User: How can a nanobody grip a largely helical surface where acidic side chains lie among hydrophobic ones, given that burying an unpaired charge is costly? The target is the FAD assembly factor SdhE from a gammaproteobacterium.

Target sequence: MLFLSIPDLNYYKPTVDSNLYKKAYFLSRRGLQELDLVFTPFVEERFTELNQEDKVSFLELLDNNDVDLMDWIINEKPTPREFNNIVIQVKDYLKHERK

Starting nanobody: EVQLVESGGGLVQPGGSLRLSCAASGFTLSIYNSIGWVRRAPGKGEELVAYLRPSYGETWYADSVKGRFTISADISKNTAYLQMNSLRVEDTAVYYCARAISAGGLDIDFVYWGQGTLVTVSS

In silico complex, binder last:
């Protein structure tokens, strides 16, 4: 009986590379002034200081359509629980930086 | 700590079936999370096998597995699944579950990976 020997690939884990900032940079530019004024400076000033989970949560937030983002960020409608933390951080940034 | 733990791999004959599980911990799986299954066969690069984005009802399958594999998620169990039917020798690989980011038409990024589970299809 021949045993097929397959290398143990469990030690190989792709590293999440620094391209998350590049993705956030491009995705933050929505083409709507209201959203761009919020997201663009947040990405440029705060994104790299976020921990890994908050970076991922922010990118997942940007994966929603502009109508939902306007509702949650600008029109102060209830935010899905998954995004509460990151939306609070975006709003807190704006509150402290727009004096 | 975010973790994804795969299970359900093993040795199976051609034509057989397996169901892989991907148990999430350190986060609560929701309709806003995208999950992919990626496989790596000996001497080959990574291949995205299946992708699920629940909030938009999106699934995608590689042509090599379409019609044979089904991705799903059970949010109440914090677990994603890959049902693999009509298995072939060329499906032999280590299968990884990954949390993915696919926004904006950019390349899919895999931001958290499991340890992998080995599937061997052999007579």
């Amino acid at each position: 009986m021949l045993f097929l020997s397959i290398p143990d690939l469990n030690y190989y884990k792709p590293t999440v590379d620094s391209n998350l900032y590049k993705k956030a940079y491009f995705l933050s530019r929505r083409g709507l002034q209201e959203l761009d004024l919020v997201f663009t400076p947040f990405v440029e000033e705060r994104f790299t200081e976020l921990n890994q989970e908050d970076k991922v949560s922010f990118l997942e937030l940007l994966d929603n359509n502009d109508v939902d983002l306007m509702d949650w960020i600008i029109n102060e409608k209830p935010t899905p629980r998954e995004f509460n933390n990151i939306v609070i951080q975006v709003k807190d940034y704006l509150k402290h930086e727009r004096k | 700590e975010v973790q994804l733990v795969e299970s359900g791999g093993g040795l199976v004959q051609p034509g057989g079936s397996l169901r892989l599980s991907c148990a999430a911990s350190g986060f609560t799986l929701s309709i806003y999370n995208s999950i992919g299954w990626v496989r790596r066969a000996p001497g080959k690069g990574e291949e995205l096998v299946a992708y699920l984005r629940p909030s938009y009802g999106e699934t995608w399958y590689a042509d090599s597995v379409k019609g044979r594999f089904t991705i799903s998620a059970d949010i109440s169990k914090n677990t994603a699944y890959l049902q693999m039917n009509s298995l072939r020798v060329e499906d032999t690989a280590v299968y990884y579950c990954a949390r993915a980011i696919s926004a904006g038409g950019l390349d899919i990024d895999f931001v958290y990976w499991g340890q992998g589970t080995l599937v061997t299809v052999s007579s």

Model: It has to cover nonpolar surface while giving nearby charges a partner or access to water. The starting design touches the target through all three CDR loops and the framework. Every structure and outcome here is a computed prediction, unconfirmed by experiment. Numbering is sequential along each chain and follows no antibody scheme.

User: What does Y32F/A103D do as a first step?

Model: It is a large predicted loss. In CDR1, Y32 lies against target N64, P80, E82 and F83, while A103 in CDR3 only grazes target K23 and L27. With a hydroxyl removed and a carboxylate added, the nanobody has no reliable placement. Either mutation could be responsible.

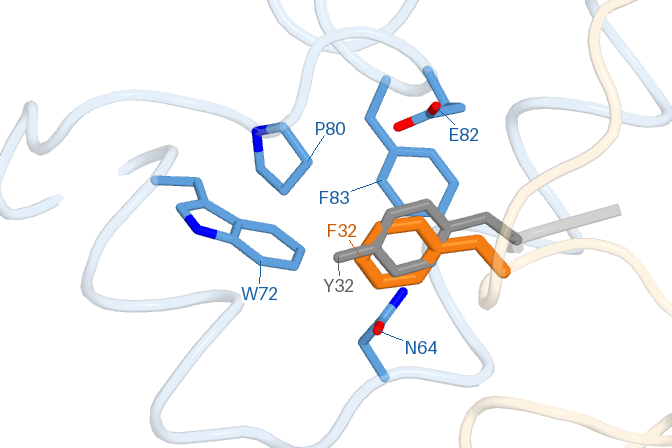
Y32F near target N64, W72, P80, E82 and F83, with the old side chain gray, the new one orange and target residues blue. Throughout, dashed lines are the polar contacts of just the one model drawn; the text follows the consensus of the predictions, so the two can differ.

User: What about R99Q/A103L?

Model: This pair underperforms badly in silico. R99 in CDR3 forms salt bridges with target E53 and E60, which neutral glutamine cannot reproduce. That may be why no convincing complex emerges, though the bulkier leucine could also contribute.

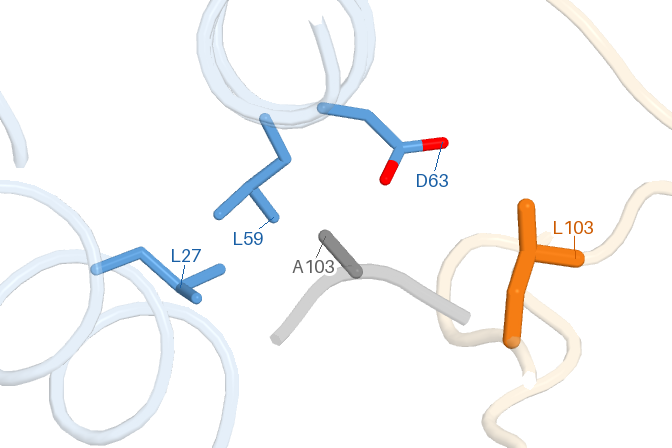
A103L laid onto the earlier design's pose, near target L27, L59 and D63.

User: And S30A alone?

Model: It is computed to be unfavorable. S30 in CDR1 rests against target E82, and with alanine the binding mode becomes uncertain. The hydroxyl may suit that polar neighbor, although it makes no modelled hydrogen bond to it.

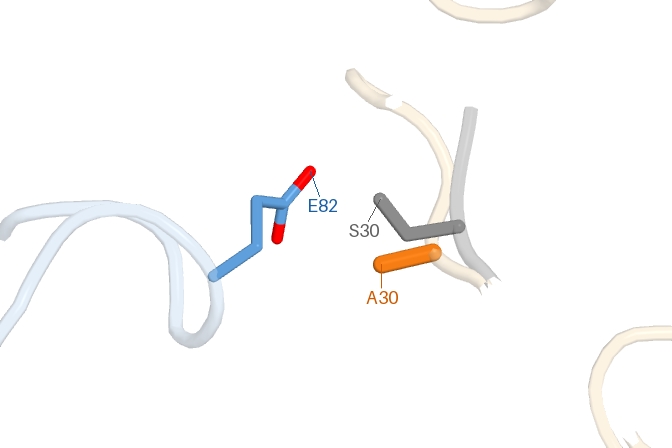
S30A beside target E82.

User: How does R99T fare?

Model: The predicted loss is large. Threonine is short and uncharged, unable to replace the salt bridges to target E53 and E60, and the nanobody finds no dependable position. This single mutation suggests that arginine's charge, reach or both matter here.

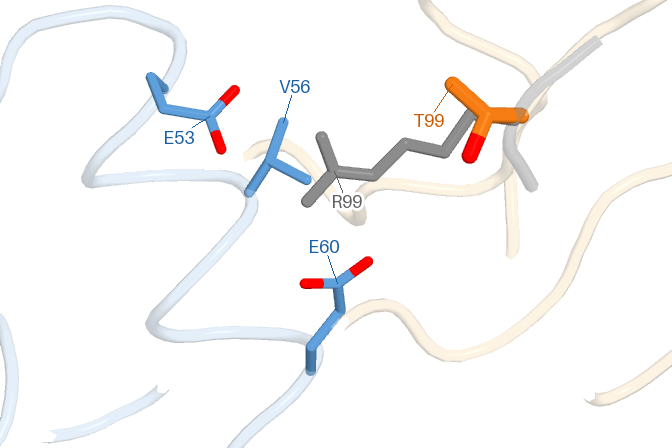
R99T laid onto the earlier design's pose, near target E53, V56 and E60.

User: What happens with S102R/L106D?

Model: The step is computed to be about neutral. In CDR3, R102 only brushes target D63, as serine did, and D106 skims target L2 and F3 where leucine had no steady partner. Binder I101 loses contact with target K23 and E60, and binder D107 loses its backbone hydrogen bond to K23. The starting design remains the running best.

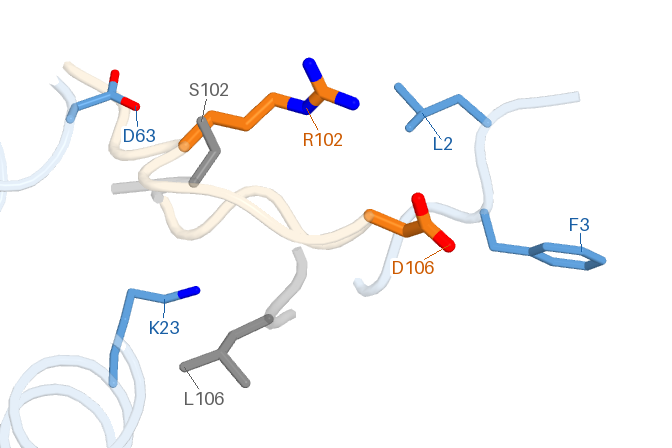
S102R/L106D with target L2, F3, K23 and D63.

User: And R99Y/L106Q?

Model: It is computed to be strongly unfavorable, with no trustworthy binding geometry. Tyrosine offers no positive charge to target E53 and E60. Binder L106 has no stable contact to lose, so R99Y is the likelier cause, though the pair does not isolate it.

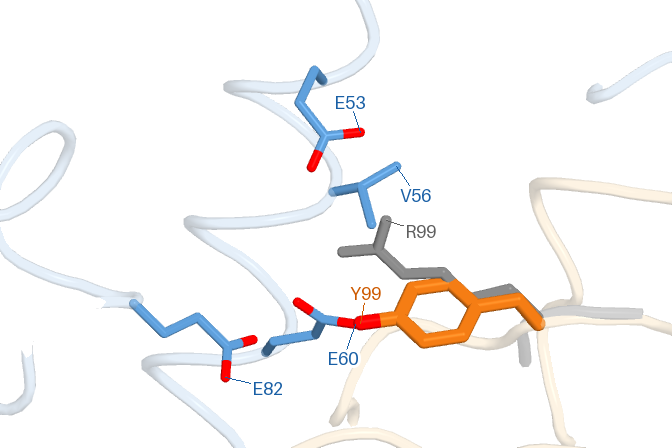
R99Y laid onto the earlier design's pose, near target E53, V56, E60 and E82.

User: What does R53K/Y56K do?

Model: It outperforms the starting design in silico and becomes the running best. Beforehand, R53 in CDR2 lies against target D63, making a salt bridge and a hydrogen bond to its backbone, while binder Y56 hydrogen bonds to the backbone of target D63 and N65. Afterward the nanobody shifts, those hydrogen bonds disappear, and both lysines form salt bridges with D63, with K56 also resting against it. A second positive charge plausibly suits this carboxylate, but the credit belongs to the pair.

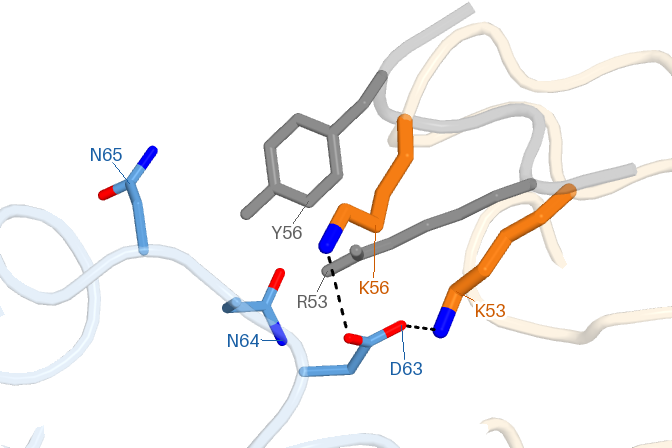
R53K/Y56K with target D63, N64 and N65.

User: On that background, what about Y32D/N33P?

Model: A large predicted loss follows, and the complex is no longer well defined. Aspartate replaces the ring that covers target P80 and F83, and would put negative charge near target E82. Proline removes the side chain that hydrogen bonds to target E60 and constrains the CDR1 backbone. Either could be damaging.

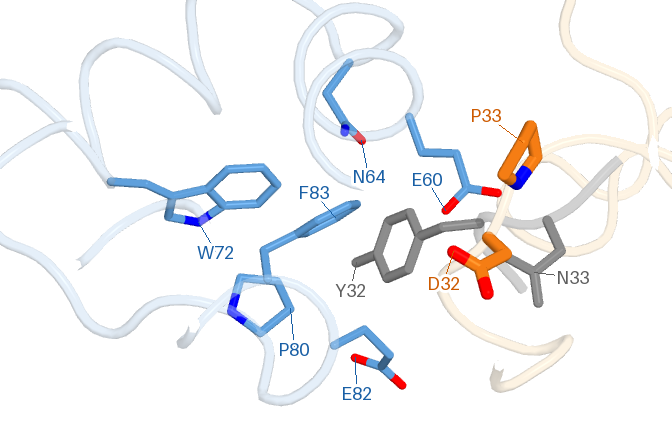
Y32D/N33P laid onto the earlier design's pose, near target E60, N64, W72, P80, E82 and F83.

User: How does V111Y compare?

Model: It underperforms the running best by a wide margin in silico. V111 in CDR3 sits against target L20 and V56, whereas tyrosine keeps only L20 and the nanobody moves. Binder S30 gains a hydrogen bond to target E82 and binder Y32 reaches target W72, but these do not compensate. The ring is probably too large for the space that valine fills.

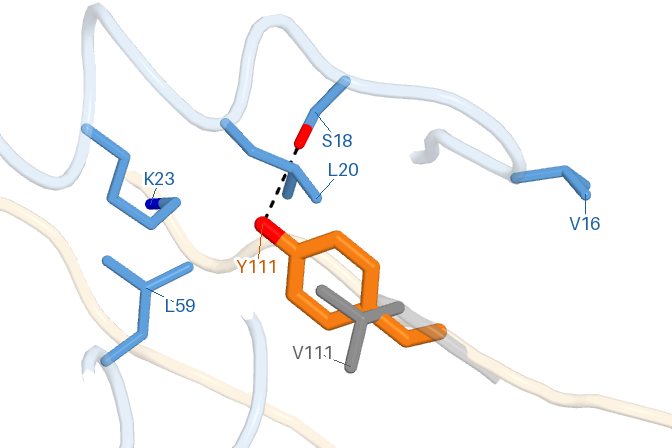
V111Y with the old binder laid onto the new pose, near target V16, S18, L20, K23 and L59.

User: And S30R/Y112N?

Model: This step is computed to be highly unfavorable. Y112 in CDR3 lies along target Q52 and E53 and hydrogen bonds to E53, a span that asparagine may be too short to cover. Arginine at binder position 30 could in principle pair with target E82, but no credible arrangement emerges, and the two effects cannot be separated.

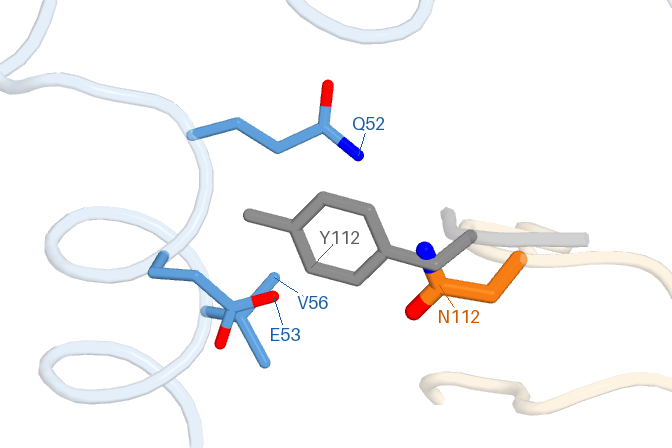
Y112N near target Q52, E53 and V56.

User: What comes of S30Y/Y32E?

Model: The result is a heavy predicted loss, with the nanobody's placement unresolved. Tyrosine adds bulk where the small serine meets target E82. Glutamate takes the aromatic ring away from target P80 and F83 and may repel E82. A tyrosine two positions earlier does not rescue this variant.

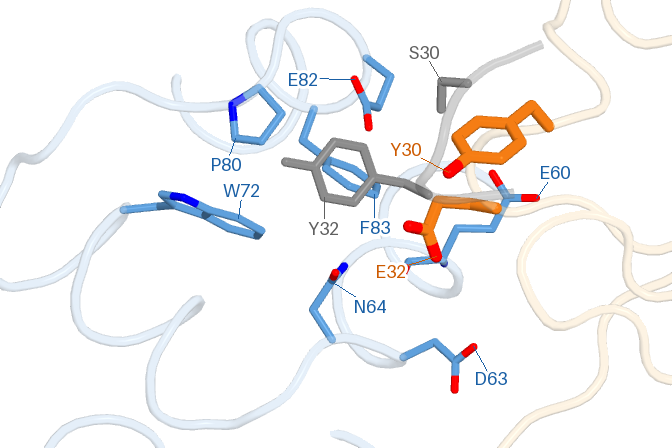
S30Y/Y32E near target E60, D63, N64, W72, P80, E82 and F83.

User: What about R99F?

Model: It underperforms severely in silico and yields no reliable complex. A nonpolar ring would leave target E53 and E60 without their shared counterion, so size alone appears to be no substitute for arginine.

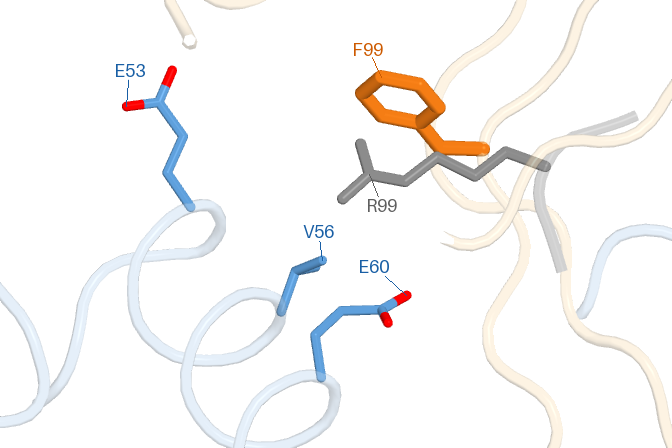
R99F near target E53, V56 and E60.

User: And R99D?

Model: The predicted loss is again large, with no settled binding mode. Reversing the charge probably turns attraction to target E53 and E60 into repulsion. Since neutral replacements also fare badly, losing the salt bridges may be explanation enough.

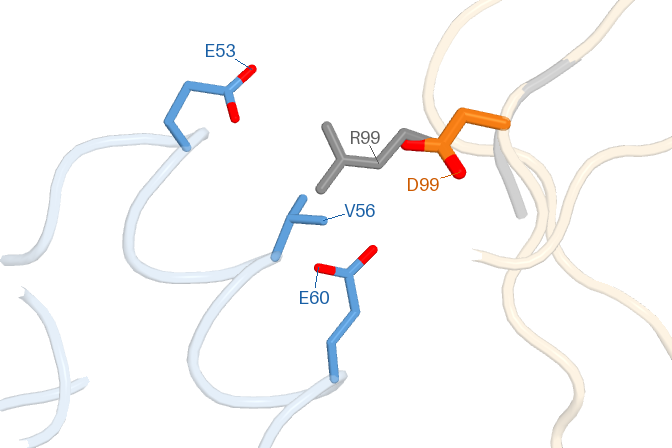
R99D laid onto the earlier design's pose, near target E53, V56 and E60.

User: What does K53R/S102W do?

Model: It comes out about level in silico and is not carried forward. Arginine keeps the salt bridge to target D63, and tryptophan leans on D63 where serine only grazed it. As the nanobody shifts, its K56 trades a salt bridge with D63 for a hydrogen bond to that residue's backbone, and target V56 gains contact with binder Y112 while losing binder I101. These exchanges may cancel.

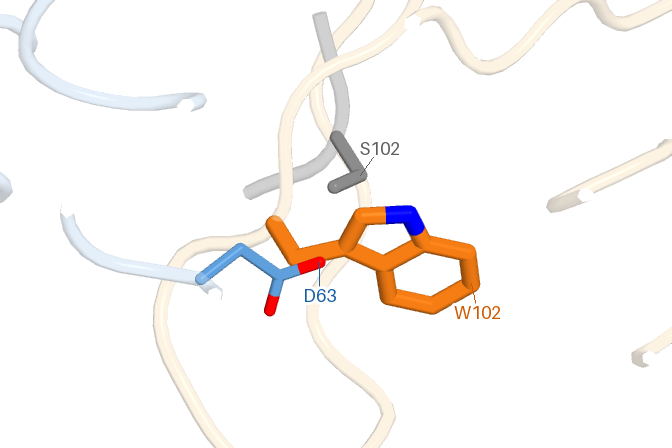
S102W beside target D63.

User: How does D107P fare?

Model: It is a predicted gain and joins R53K/Y56K in the running best. This CDR3 position hardly meets the target: aspartate brushes K23, and proline brushes Y12. The nanobody repositions, however, so that its S102 hydrogen bonds to target D63 and its K56 to the D63 backbone. Meanwhile binder I101 and A103 leave target K23, and binder E58 brings a like charge near D63. Proline's own contacts do not explain the gain. It may stiffen the loop in a useful shape, or removing the charge may help.

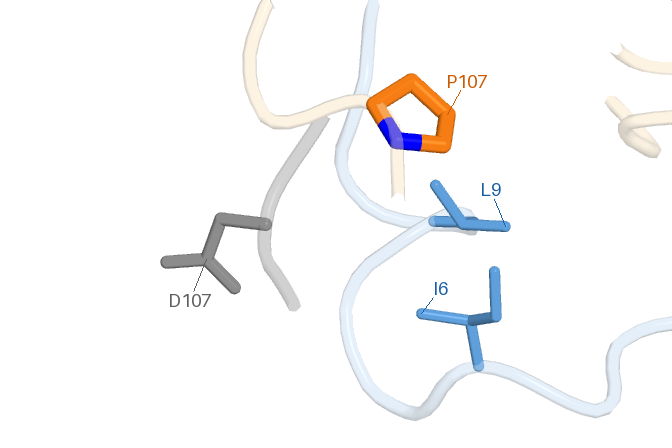
D107P with the old binder laid onto the new pose, near target I6 and L9.

User: And S102N?

Model: The prediction is essentially unchanged, so serine stays. Asparagine gives up the hydrogen bond to target D63, and in the shifted complex binder K56 loses its bond to the D63 backbone, while binder E58 moves away from that like charge. Binder A103 now meets D63, and binder I101 and L106 replace I108 against target K23. Eased repulsion and new packing may offset the lost bonds.

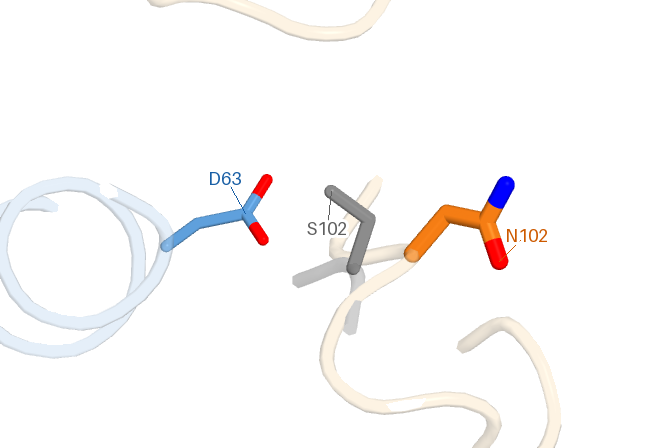
S102N beside target D63.

User: What happens with Y32I/A103V?

Model: It is computed to be very unfavorable, leaving the interface undetermined. In the running best, Y32 covers target P80, E82 and F83, and A103 nestles against target L27. Both replacements are hydrophobic but branch close to the backbone, so shape may be the problem at either site.

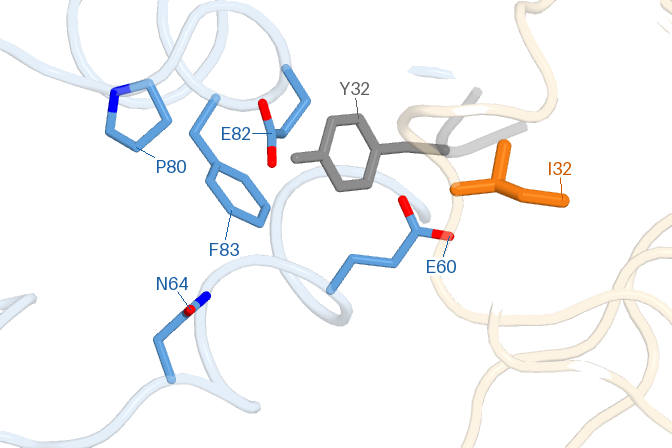
Y32I near target E60, N64, P80, E82 and F83.

User: And R99K/I101T?

Model: This pair underperforms greatly in silico, without a dependable placement. Lysine keeps the charge but may not span target E53 and E60 as arginine's broad guanidinium group does. Threonine offers less nonpolar surface than isoleucine to target V56 and L59. Whether lysine alone would serve remains open.

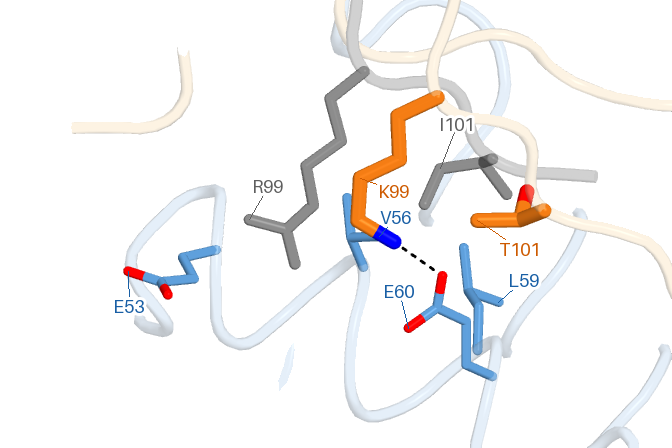
R99K/I101T near target E53, V56, L59 and E60.

User: Which design is best overall, and what does this target want from a binder?

Model: The best carries R53K/Y56K/D107P, a large predicted gain over the start, with an interface modelled at moderate confidence.

Final nanobody: EVQLVESGGGLVQPGGSLRLSCAASGFTLSIYNSIGWVRRAPGKGEELVAYLKPSKGETWYADSVKGRFTISADISKNTAYLQMNSLRVEDTAVYYCARAISAGGLPIDFVYWGQGTLVTVSS

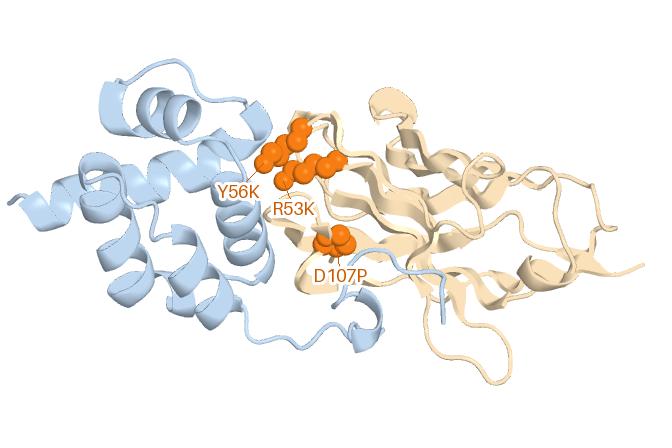
The whole final complex, with the target pale blue, the binder pale orange and side chains that differ from the start as orange spheres.

The predictions favor positive charge placed precisely against the target's acids: binder R99 between target E53 and E60, and binder K53 and K56 at target D63. They favor compact valine at binder position 111, which joins I101 against target V56, and proline at 107, perhaps for loop shape. Binder position 102 appears tolerant.

They also favor keeping the small, polar binder S30 by target E82. On the weaker evidence of paired mutations, they support aromatic binder Y32 against target P80 and F83, hydrophobic I101, and hydrogen bonds from binder N33 and Y112 to target E60 and E53, respectively. The changes to avoid, by these predictions, are neutral or acidic residues at binder position 99, a bulky ring at 111, and disruption of the CDR1 contacts.